# Minibinder mutations at the interface with YoeB

The target is the putative mRNA interferase YoeB from Bacteroidota.

Target sequence: MGYGKFQITFTEKAITHLSFWQKSGNKVIIKKIEQLPESISNTPAEGIGKPELLKHELAGRYSRRISHEHRIVYRVDGDTVYILSLKGNY

Starting binder: QKKKKYAKNFSKKGGLVKLINKFLFFANKAKKSGKSKEDAFKFLYYFKEELKKLFDDDDDDYIEFIFRILKRIFFRLFRNL

Predicted structure:
């Protein structure tokens, strides 16, 4: 349990994915994306979306499910979380 | 006309990324400095007005989507017991 919340930072790629999802009108995915960053900022390694620490070429990054087909991918560096992607399956 | 639209969209995206991350950085700093919850609410809604300046009325749904994401993170940050 970390004191204070983790700082969230979005990459440009992640912001592009937010625009994509909003334009898609997919309310289920939009709702999930509204919830995930809050959960990640609180507890990067546990919470909603079945958090998984990725391996091999993606080592050091986490994944959580947005839907069957899509994941949120992020990495933790000190007290900062970098949200790298909000679209695609890994 | 197409060139101007493209340049505006690219600039809007770059400005949006900076604004969002700036908000998140200052929200954490305000929490660490012991700012009151009330002062922090003023900052949150000031940020929403800054978002609106980057976009036309056509983008209200996107602005609200961004605001809902940031609001959740913001309230979690100030929810200490």
């Amino acid at each position: 349990m970390g004191y204070g919340k983790f700082q969230i930072t979005f990459t440009e790629k992640a912001i592009t994915h937010l625009s994509f999802w909003q334009k898609s009108g997919n309310k289920v995915i939009i709702k999930k994306i509204e919830q995930l960053p809050e959960s990640i900022s609180n507890t990067p390694a546990e919470g909603i979306g079945k958090p998984e620490l990725l391996k091999h070429e993606l080592a050091g990054r986490y994944s959580r499910r947005i839907s069957h087909e899509h994941r949120i991918v992020y990495r933790v560096d000190g007290d900062t979380v970098y949200i790298l992607s909000l679209k695609g399956n890994y | 006309q197409k060139k101007k639209k493209y340049a505006k969209n690219f600039s809007k995206k770059g400005g949006l990324v900076k604004l969002i991350n700036k908000f998140l950085f200052f929200a954490n700093k305000a929490k660490k400095s012991g700012k009151s919850k009330e002062d922090a609410f003023k900052f949150l809604y000031y940020f929403k007005e800054e978002l609106k300046k980057l976009f036309d009325d056509d983008d209200d749904d996107y602005i609200e989507f961004i605001f809902r994401i940031l609001k959740r993170i913001f309230f979690r940050l100030f929810r200490n017991l």

All structures and binding outcomes here are predictions from modeled complexes, not measurements.

## Around the target's N-terminal strand and loop

Trial 1 makes N21G and D61P. Binder Asn21, in helix 1, packs against target Thr9 and hydrogen-bonds to the Phe10 backbone, while Asp61, in helix 3, grazes target Gln22. The variant shows reduced predicted binding, so the starting design remains the incumbent, the best so far. Gly21 holds no steady contact, and binder Leu24 loses its hold on target Gln7 and Phe10. Removing the amide probably loosens helix 1, though proline may also strain helix 3.

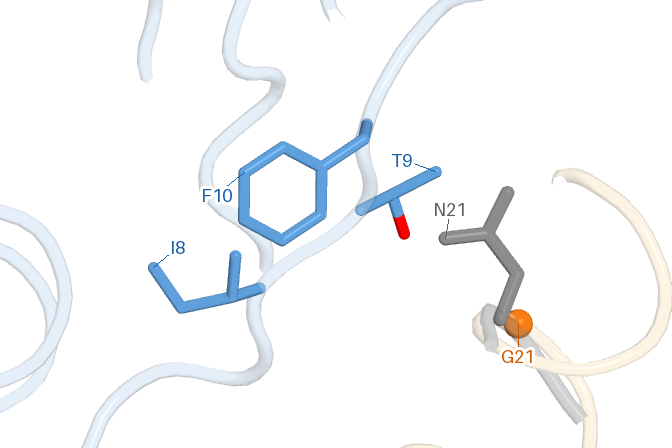
N21G beside target Ile8, Thr9 and Phe10, with the old side chain gray, the new one orange and target residues blue. In every panel, a dashed line is a polar contact in that particular model; the description keeps to bonds found in a majority of the models.

Trial 2 makes K31H and R76Q. Binder Lys31, in helix 1, has no steady contact; Arg76, in helix 3, packs against target Glu38 and Asn42, near Lys5. Predicted affinity improves, and this variant becomes the incumbent. Gln76 keeps the packing and hydrogen-bonds to Asn42, while His31 stays unengaged. Removing a positive charge beside target Lys5 is a plausible reason, although neither mutation is tested alone.

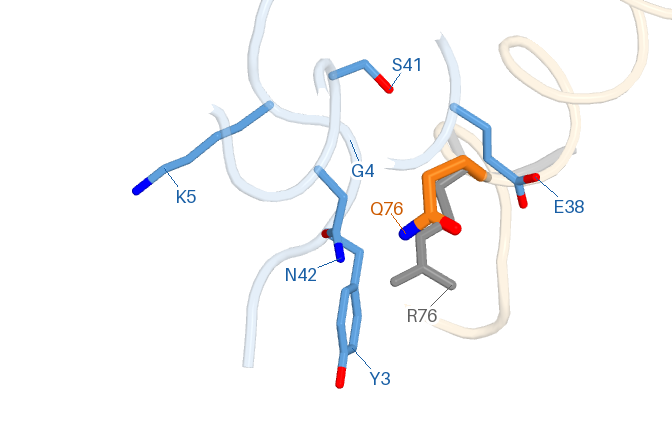
R76Q with target Lys5, Glu38, Ser41 and Asn42.

Trial 3 makes K18P and L77I. Binder Lys18, in helix 1, has no lasting contact, and Leu77, in helix 3, now rests on target Gly4. The pair is affinity-neutral in the model and is not kept. Pro18 stays clear of the target, and Ile77 only brushes target Lys5. Neither position seems to contribute much here.

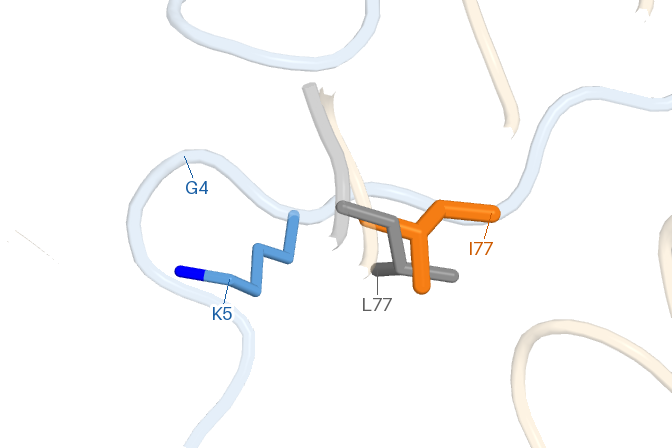
L77I near target Gly4 and Lys5.

Trial 4 makes V17A, F25R, F55L and L77I. In binder helix 1, Val17 packs against target Glu12 and Ile15, and Phe25 skims Gln7. Binder Phe55, in a loop, has no steady contact, while Leu77 meets target Gly4. Together the mutations improve predicted binding, and all enter the incumbent. Ala17 keeps only Glu12, Arg25 packs against Gln7, and Leu55 and Ile77 make no steady contact. Arginine's long, polar side chain may suit Gln7, but the credit cannot be divided.

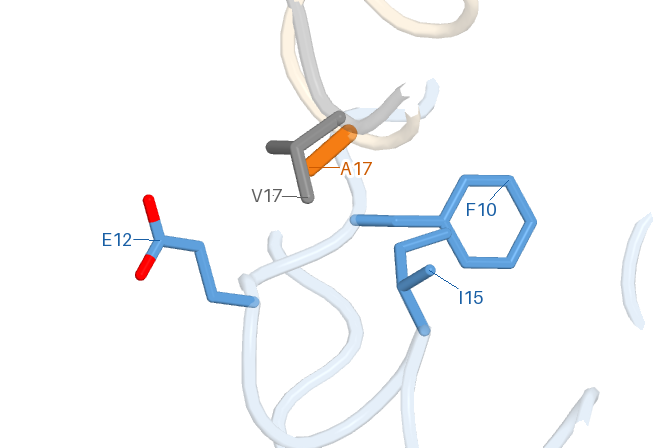
V17A with target Phe10, Glu12 and Ile15.

Trial 5 makes N21L and N28Y, both in helix 1. Binder Asn21 holds target Thr9 and the Phe10 backbone, and Asn28 packs against Gln7. With these mutations, the binder is predicted to underperform the incumbent by far, and they are dropped. The pose shifts: Leu21 lands on target Leu18, Ile33 and Glu34, and Tyr28 hydrogen-bonds to Ser19. Like glycine, leucine has no side-chain hydrogen bond to offer, which suggests that Asn21 helps fix helix 1 in place.

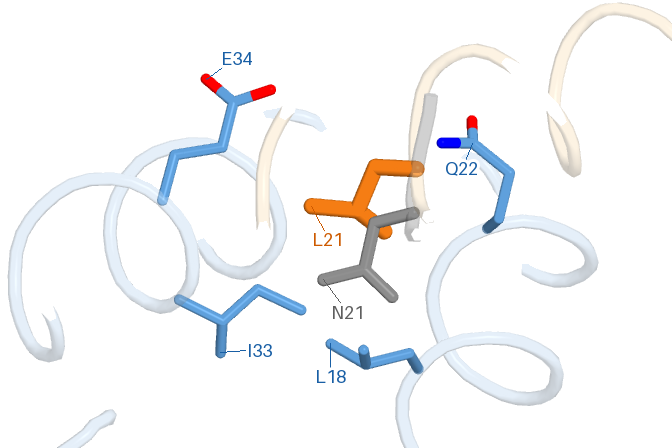
N21L with target Leu18, Gln22, Ile33 and Glu34, the old binder laid onto the new pose.

Trial 6 makes N28Q and D61E, lengthening the binder side chains that meet target Gln7 and graze Gln22, respectively. This leaves predicted binding about as it is, and the incumbent stays. Gln28 hydrogen-bonds to the backbone of target Lys5, and Glu61 remains marginal. The new bond may simply offset the lost packing on Gln7.

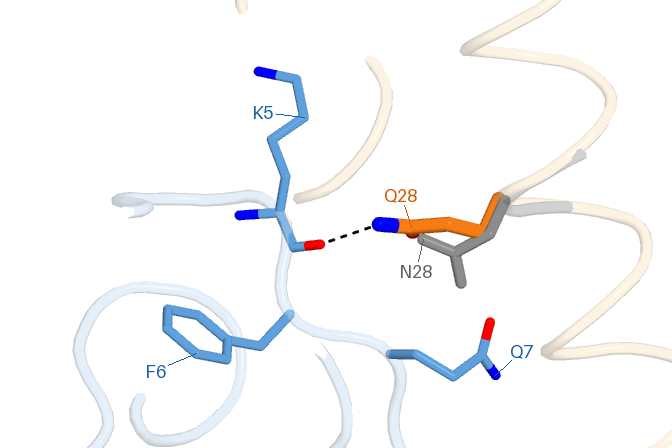
N28Q beside target Lys5, Phe6 and Gln7.

## Along binder helix 3

Trial 7 makes D61M and F65S. Binder Asp61 sits at the fringe by target Gln22, while Phe65 nestles among Leu18, Gln22, Ile30, Ile33 and Glu34. The variant shows greatly reduced predicted binding and is discarded. The binder shifts, Ser65 hydrogen-bonds to target Ser19, and Met61 finds no steady partner. Binder Arg68 and Arg72 lose their packing on target Glu34 and Glu38. Serine probably cannot fill the largely hydrophobic patch that the ring covered.

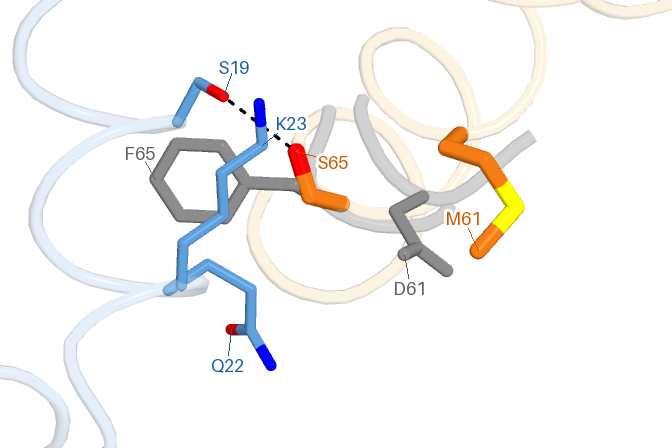
F65S and D61M with target Ser19, Gln22 and Lys23, the old binder laid onto the new pose.

Trial 8 makes I73W and L81P. Binder Ile73 packs against target Ile8 and Pro37, whereas Leu81, at the C-terminus, has no steady contact. Computed affinity worsens sharply, so the incumbent stands. Trp73 touches target Phe10 and Pro37 but leaves Ile8, binder Phe65 loses target Ile33, and Pro81 remains unengaged. The bulky indole may disturb the fit of the surrounding side chains.

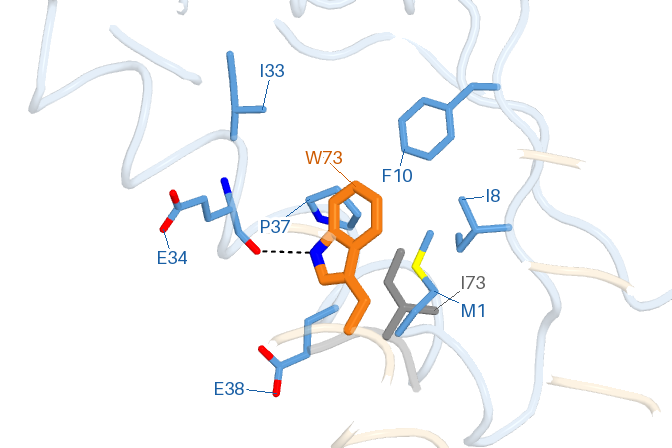
I73W among target Ile8, Phe10, Ile33 and Pro37.

Trial 9 makes Q76H and I77V. Binder Gln76 packs against target Glu38 and Asn42 and hydrogen-bonds to the latter; Ile77 has no steady partner. The pair is predicted to reduce affinity and is set aside. His76 keeps the same interactions, Val77 reaches target Lys5, and binder Asn28 loses target Gln7. These small differences do not clearly explain the decline.

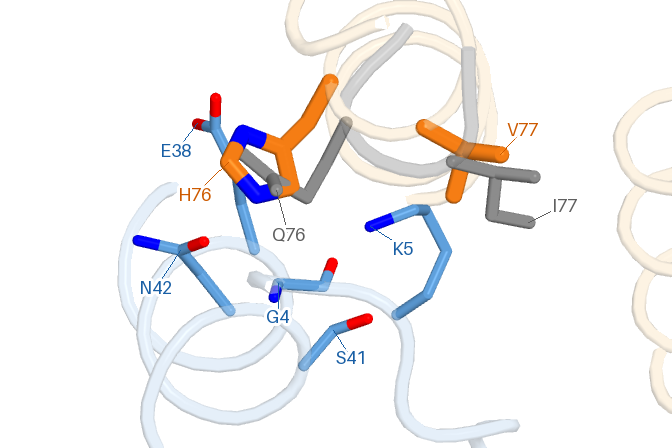
Q76H and I77V with target Lys5, Glu38, Ser41 and Asn42.

Trial 10 makes D61T, I69K, Q76R and I77V. Binder Asp61 brushes target Gln22, Ile69 packs against Leu18 and Glu34, Gln76 meets Glu38 and Asn42, and Ile77 is unengaged. The combination greatly reduces predicted binding and is not kept. No reliable pose emerges, so new contacts cannot be read. Lys69 would put a charge against target Leu18, and Arg76 could restore repulsion with Lys5; either might contribute.

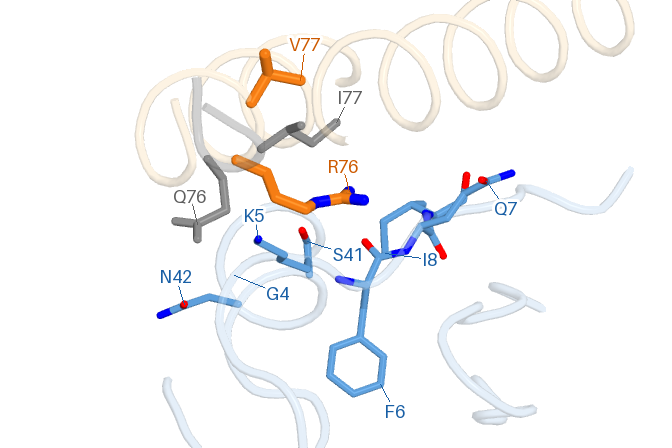
Q76R and I77V near target Gly4, Lys5, Ser41 and Asn42, the variant laid onto the earlier design's pose.

## Across both binder helices

Trial 11 makes L16V, I20S, F65I and R68Y. In binder helix 1, Leu16 touches target Ile15 and Ile20 touches Phe10. In helix 3, Phe65 covers the patch around target Leu18, and Arg68 forms a salt bridge with Glu34. This binder is expected to fall far short of the incumbent, which stays. The model cannot place it with confidence. Shrinking hydrophobic side chains on both helices while removing a charge pair probably takes away too much support.

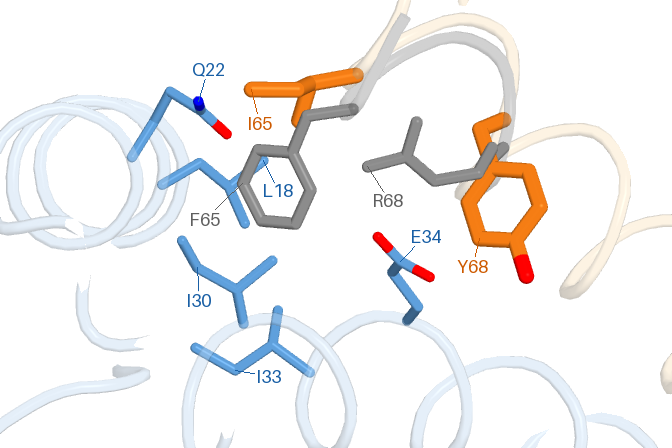
F65I and R68Y by target Leu18, Ile30, Ile33 and Glu34, the variant laid onto the earlier design's pose.

Trial 12 makes R25L and I73L. Binder Arg25 lies against target Gln7, and Ile73 against Ile8 and Pro37. The mutations weaken predicted binding and are dropped. Leu25 scarcely reaches Gln7, Leu73 keeps both partners, and binder Gln76 trades its hydrogen bond with target Asn42 for one to the Glu38 backbone. Poorer reach at 25 or altered branching at 73 could be responsible.

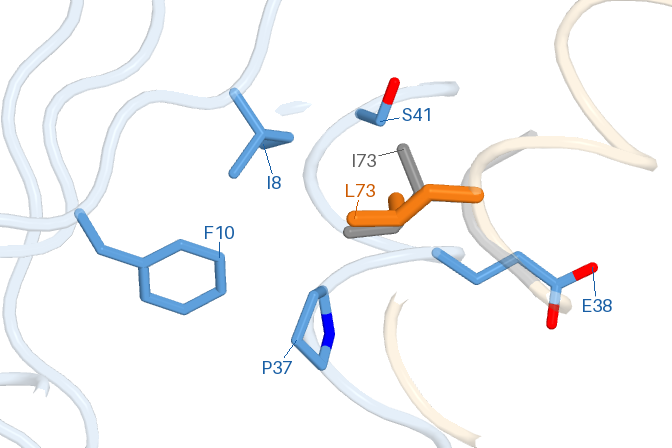
I73L with target Ile8, Phe10, Pro37 and Glu38.

Trial 13 makes A27V and N28I in helix 1. Binder Ala27 has no steady contact, and Asn28 packs against target Gln7. The variant shows improved predicted binding and becomes the incumbent. Ile28 retains Gln7, and Val27 stays off the target. Elsewhere, binder Ile69 gains target Pro37 and Ile77 gains Lys5, although Gln76 loses its bond to Asn42. The branched side chains may seat the helices better, but their effects are not separated.

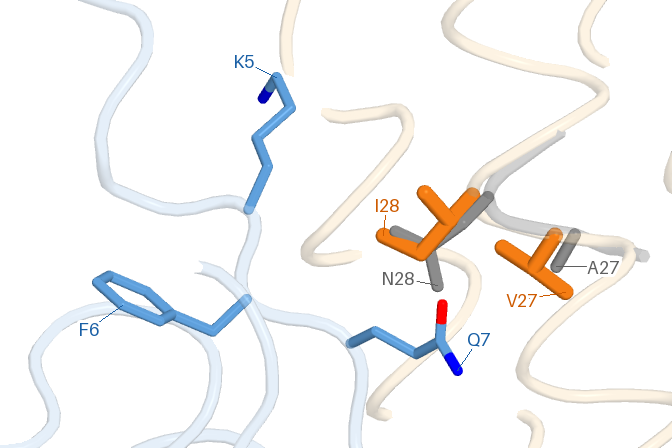
N28I and A27V near target Lys5, Phe6 and Gln7.

Trial 14 makes A17V, Y62L, F75N and R79K. Binder Ala17 touches target Glu12. Tyr62, in helix 3, packs against target Leu18, Ser19 and Gln22 and hydrogen-bonds to the Ser19 backbone. Binder Phe75, further along, is unengaged, and loop residue Arg79 skims target Lys5. Predicted affinity is roughly maintained, and the incumbent stays. Leu62 gives up Leu18 and the hydrogen bond, Val17 regains Ile15, and Asn75 and Lys79 add little. Gains and losses may cancel.

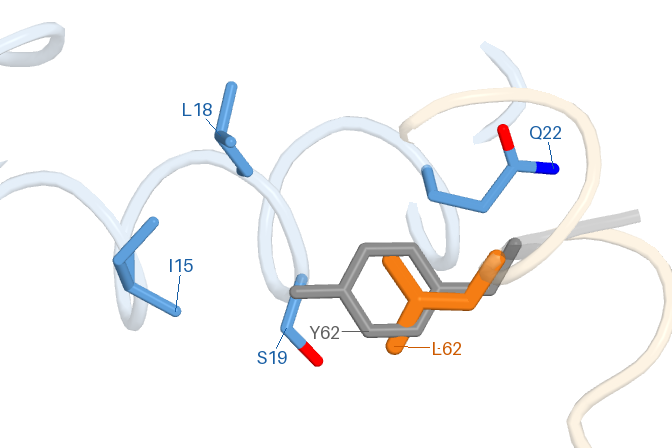
Y62L with target Ile15, Leu18, Ser19 and Gln22.

Trial 15 makes A17D, D61T, I77Q and N80Y. Binder Ala17 meets target Glu12, Asp61 grazes Gln22, Ile77 holds Lys5 through packing and a backbone hydrogen bond, and loop residue Asn80 is unengaged. The set is strongly affinity-reducing in the model and is discarded. Gln77 adds hydrogen bonds to target Ser41 and the Phe6 backbone, Thr61 packs against Gln22, and Tyr80 brushes Lys5. Asp17, however, puts a negative charge beside target Glu12, and that repulsion may outweigh the additions.

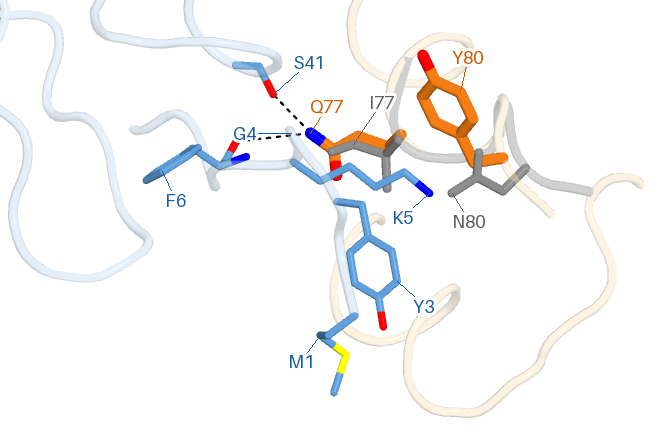
I77Q and N80Y with target Lys5, Phe6 and Ser41.

Trial 16 makes H31W, R68D, R72Y and I73W. Binder His31 now packs against target Lys5, Arg68 and Arg72 form salt bridges with Glu34 and Glu38, and Ile73 meets Ile8 and Pro37. These mutations severely reduce predicted binding, and the incumbent stays. No dependable pose is found. Likely causes include the loss of both arginines, an aspartate facing target Glu34, and renewed bulk at 73.

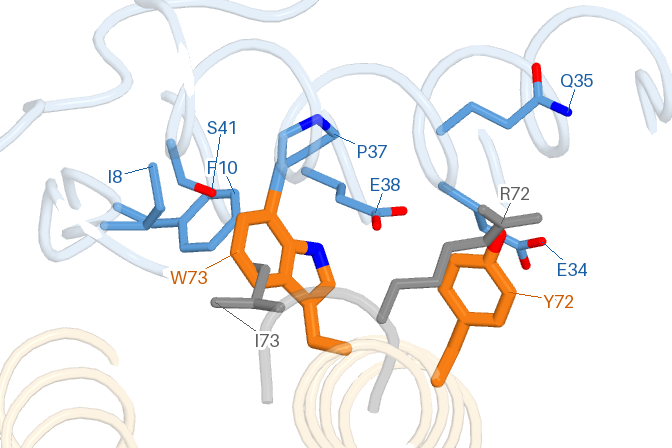
I73W and R72Y among target Ile8, Glu34, Pro37 and Glu38, the variant laid onto the earlier design's pose.

## The whole interface

The best design comes from trial 13 and carries V17A, F25R, A27V, N28I, K31H, F55L, R76Q and L77I. It is predicted to bind far better than the starting design, with a confidently modeled interface.

Final binder: QKKKKYAKNFSKKGGLAKLINKFLRFVIKAHKSGKSKEDAFKFLYYFKEELKKLLDDDDDDYIEFIFRILKRIFFQIFRNL

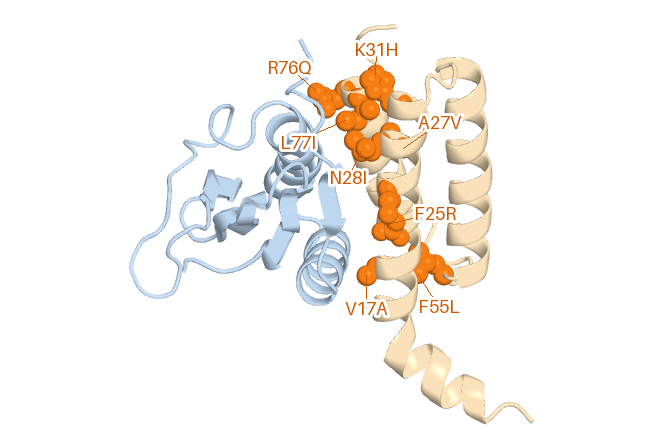
The whole final complex, with the target pale blue, the binder pale orange and side chains that differ from the start as orange spheres.

On binder helix 3, the predictions favor a hydrophobic center: a large aromatic at 65 and isoleucines at 69 and 73, covering target Ile8, Leu18, Ile30, Ile33 and Pro37. Arginines at 68 and 72 complement target Glu34 and Glu38, while neutral glutamine suits 76, near Lys5. Position 62 appears to accept tyrosine or leucine.

On helix 1, they favor Asn21 bonding to the target's Phe10 backbone, with hydrophobic residues at 16, 20 and 24 against target Ile15, Phe10 and Ile8. Alanine or valine fits at 17, and Arg25 and Ile28 fit against target Gln7.

Because every trial combines mutations, these preferences are inferences. The predictions argue against replacing Asn21, shrinking Phe65, putting tryptophan at 73, placing a charge at 69, removing the salt bridges, or setting like charges beside target Lys5, Glu12 or Glu34.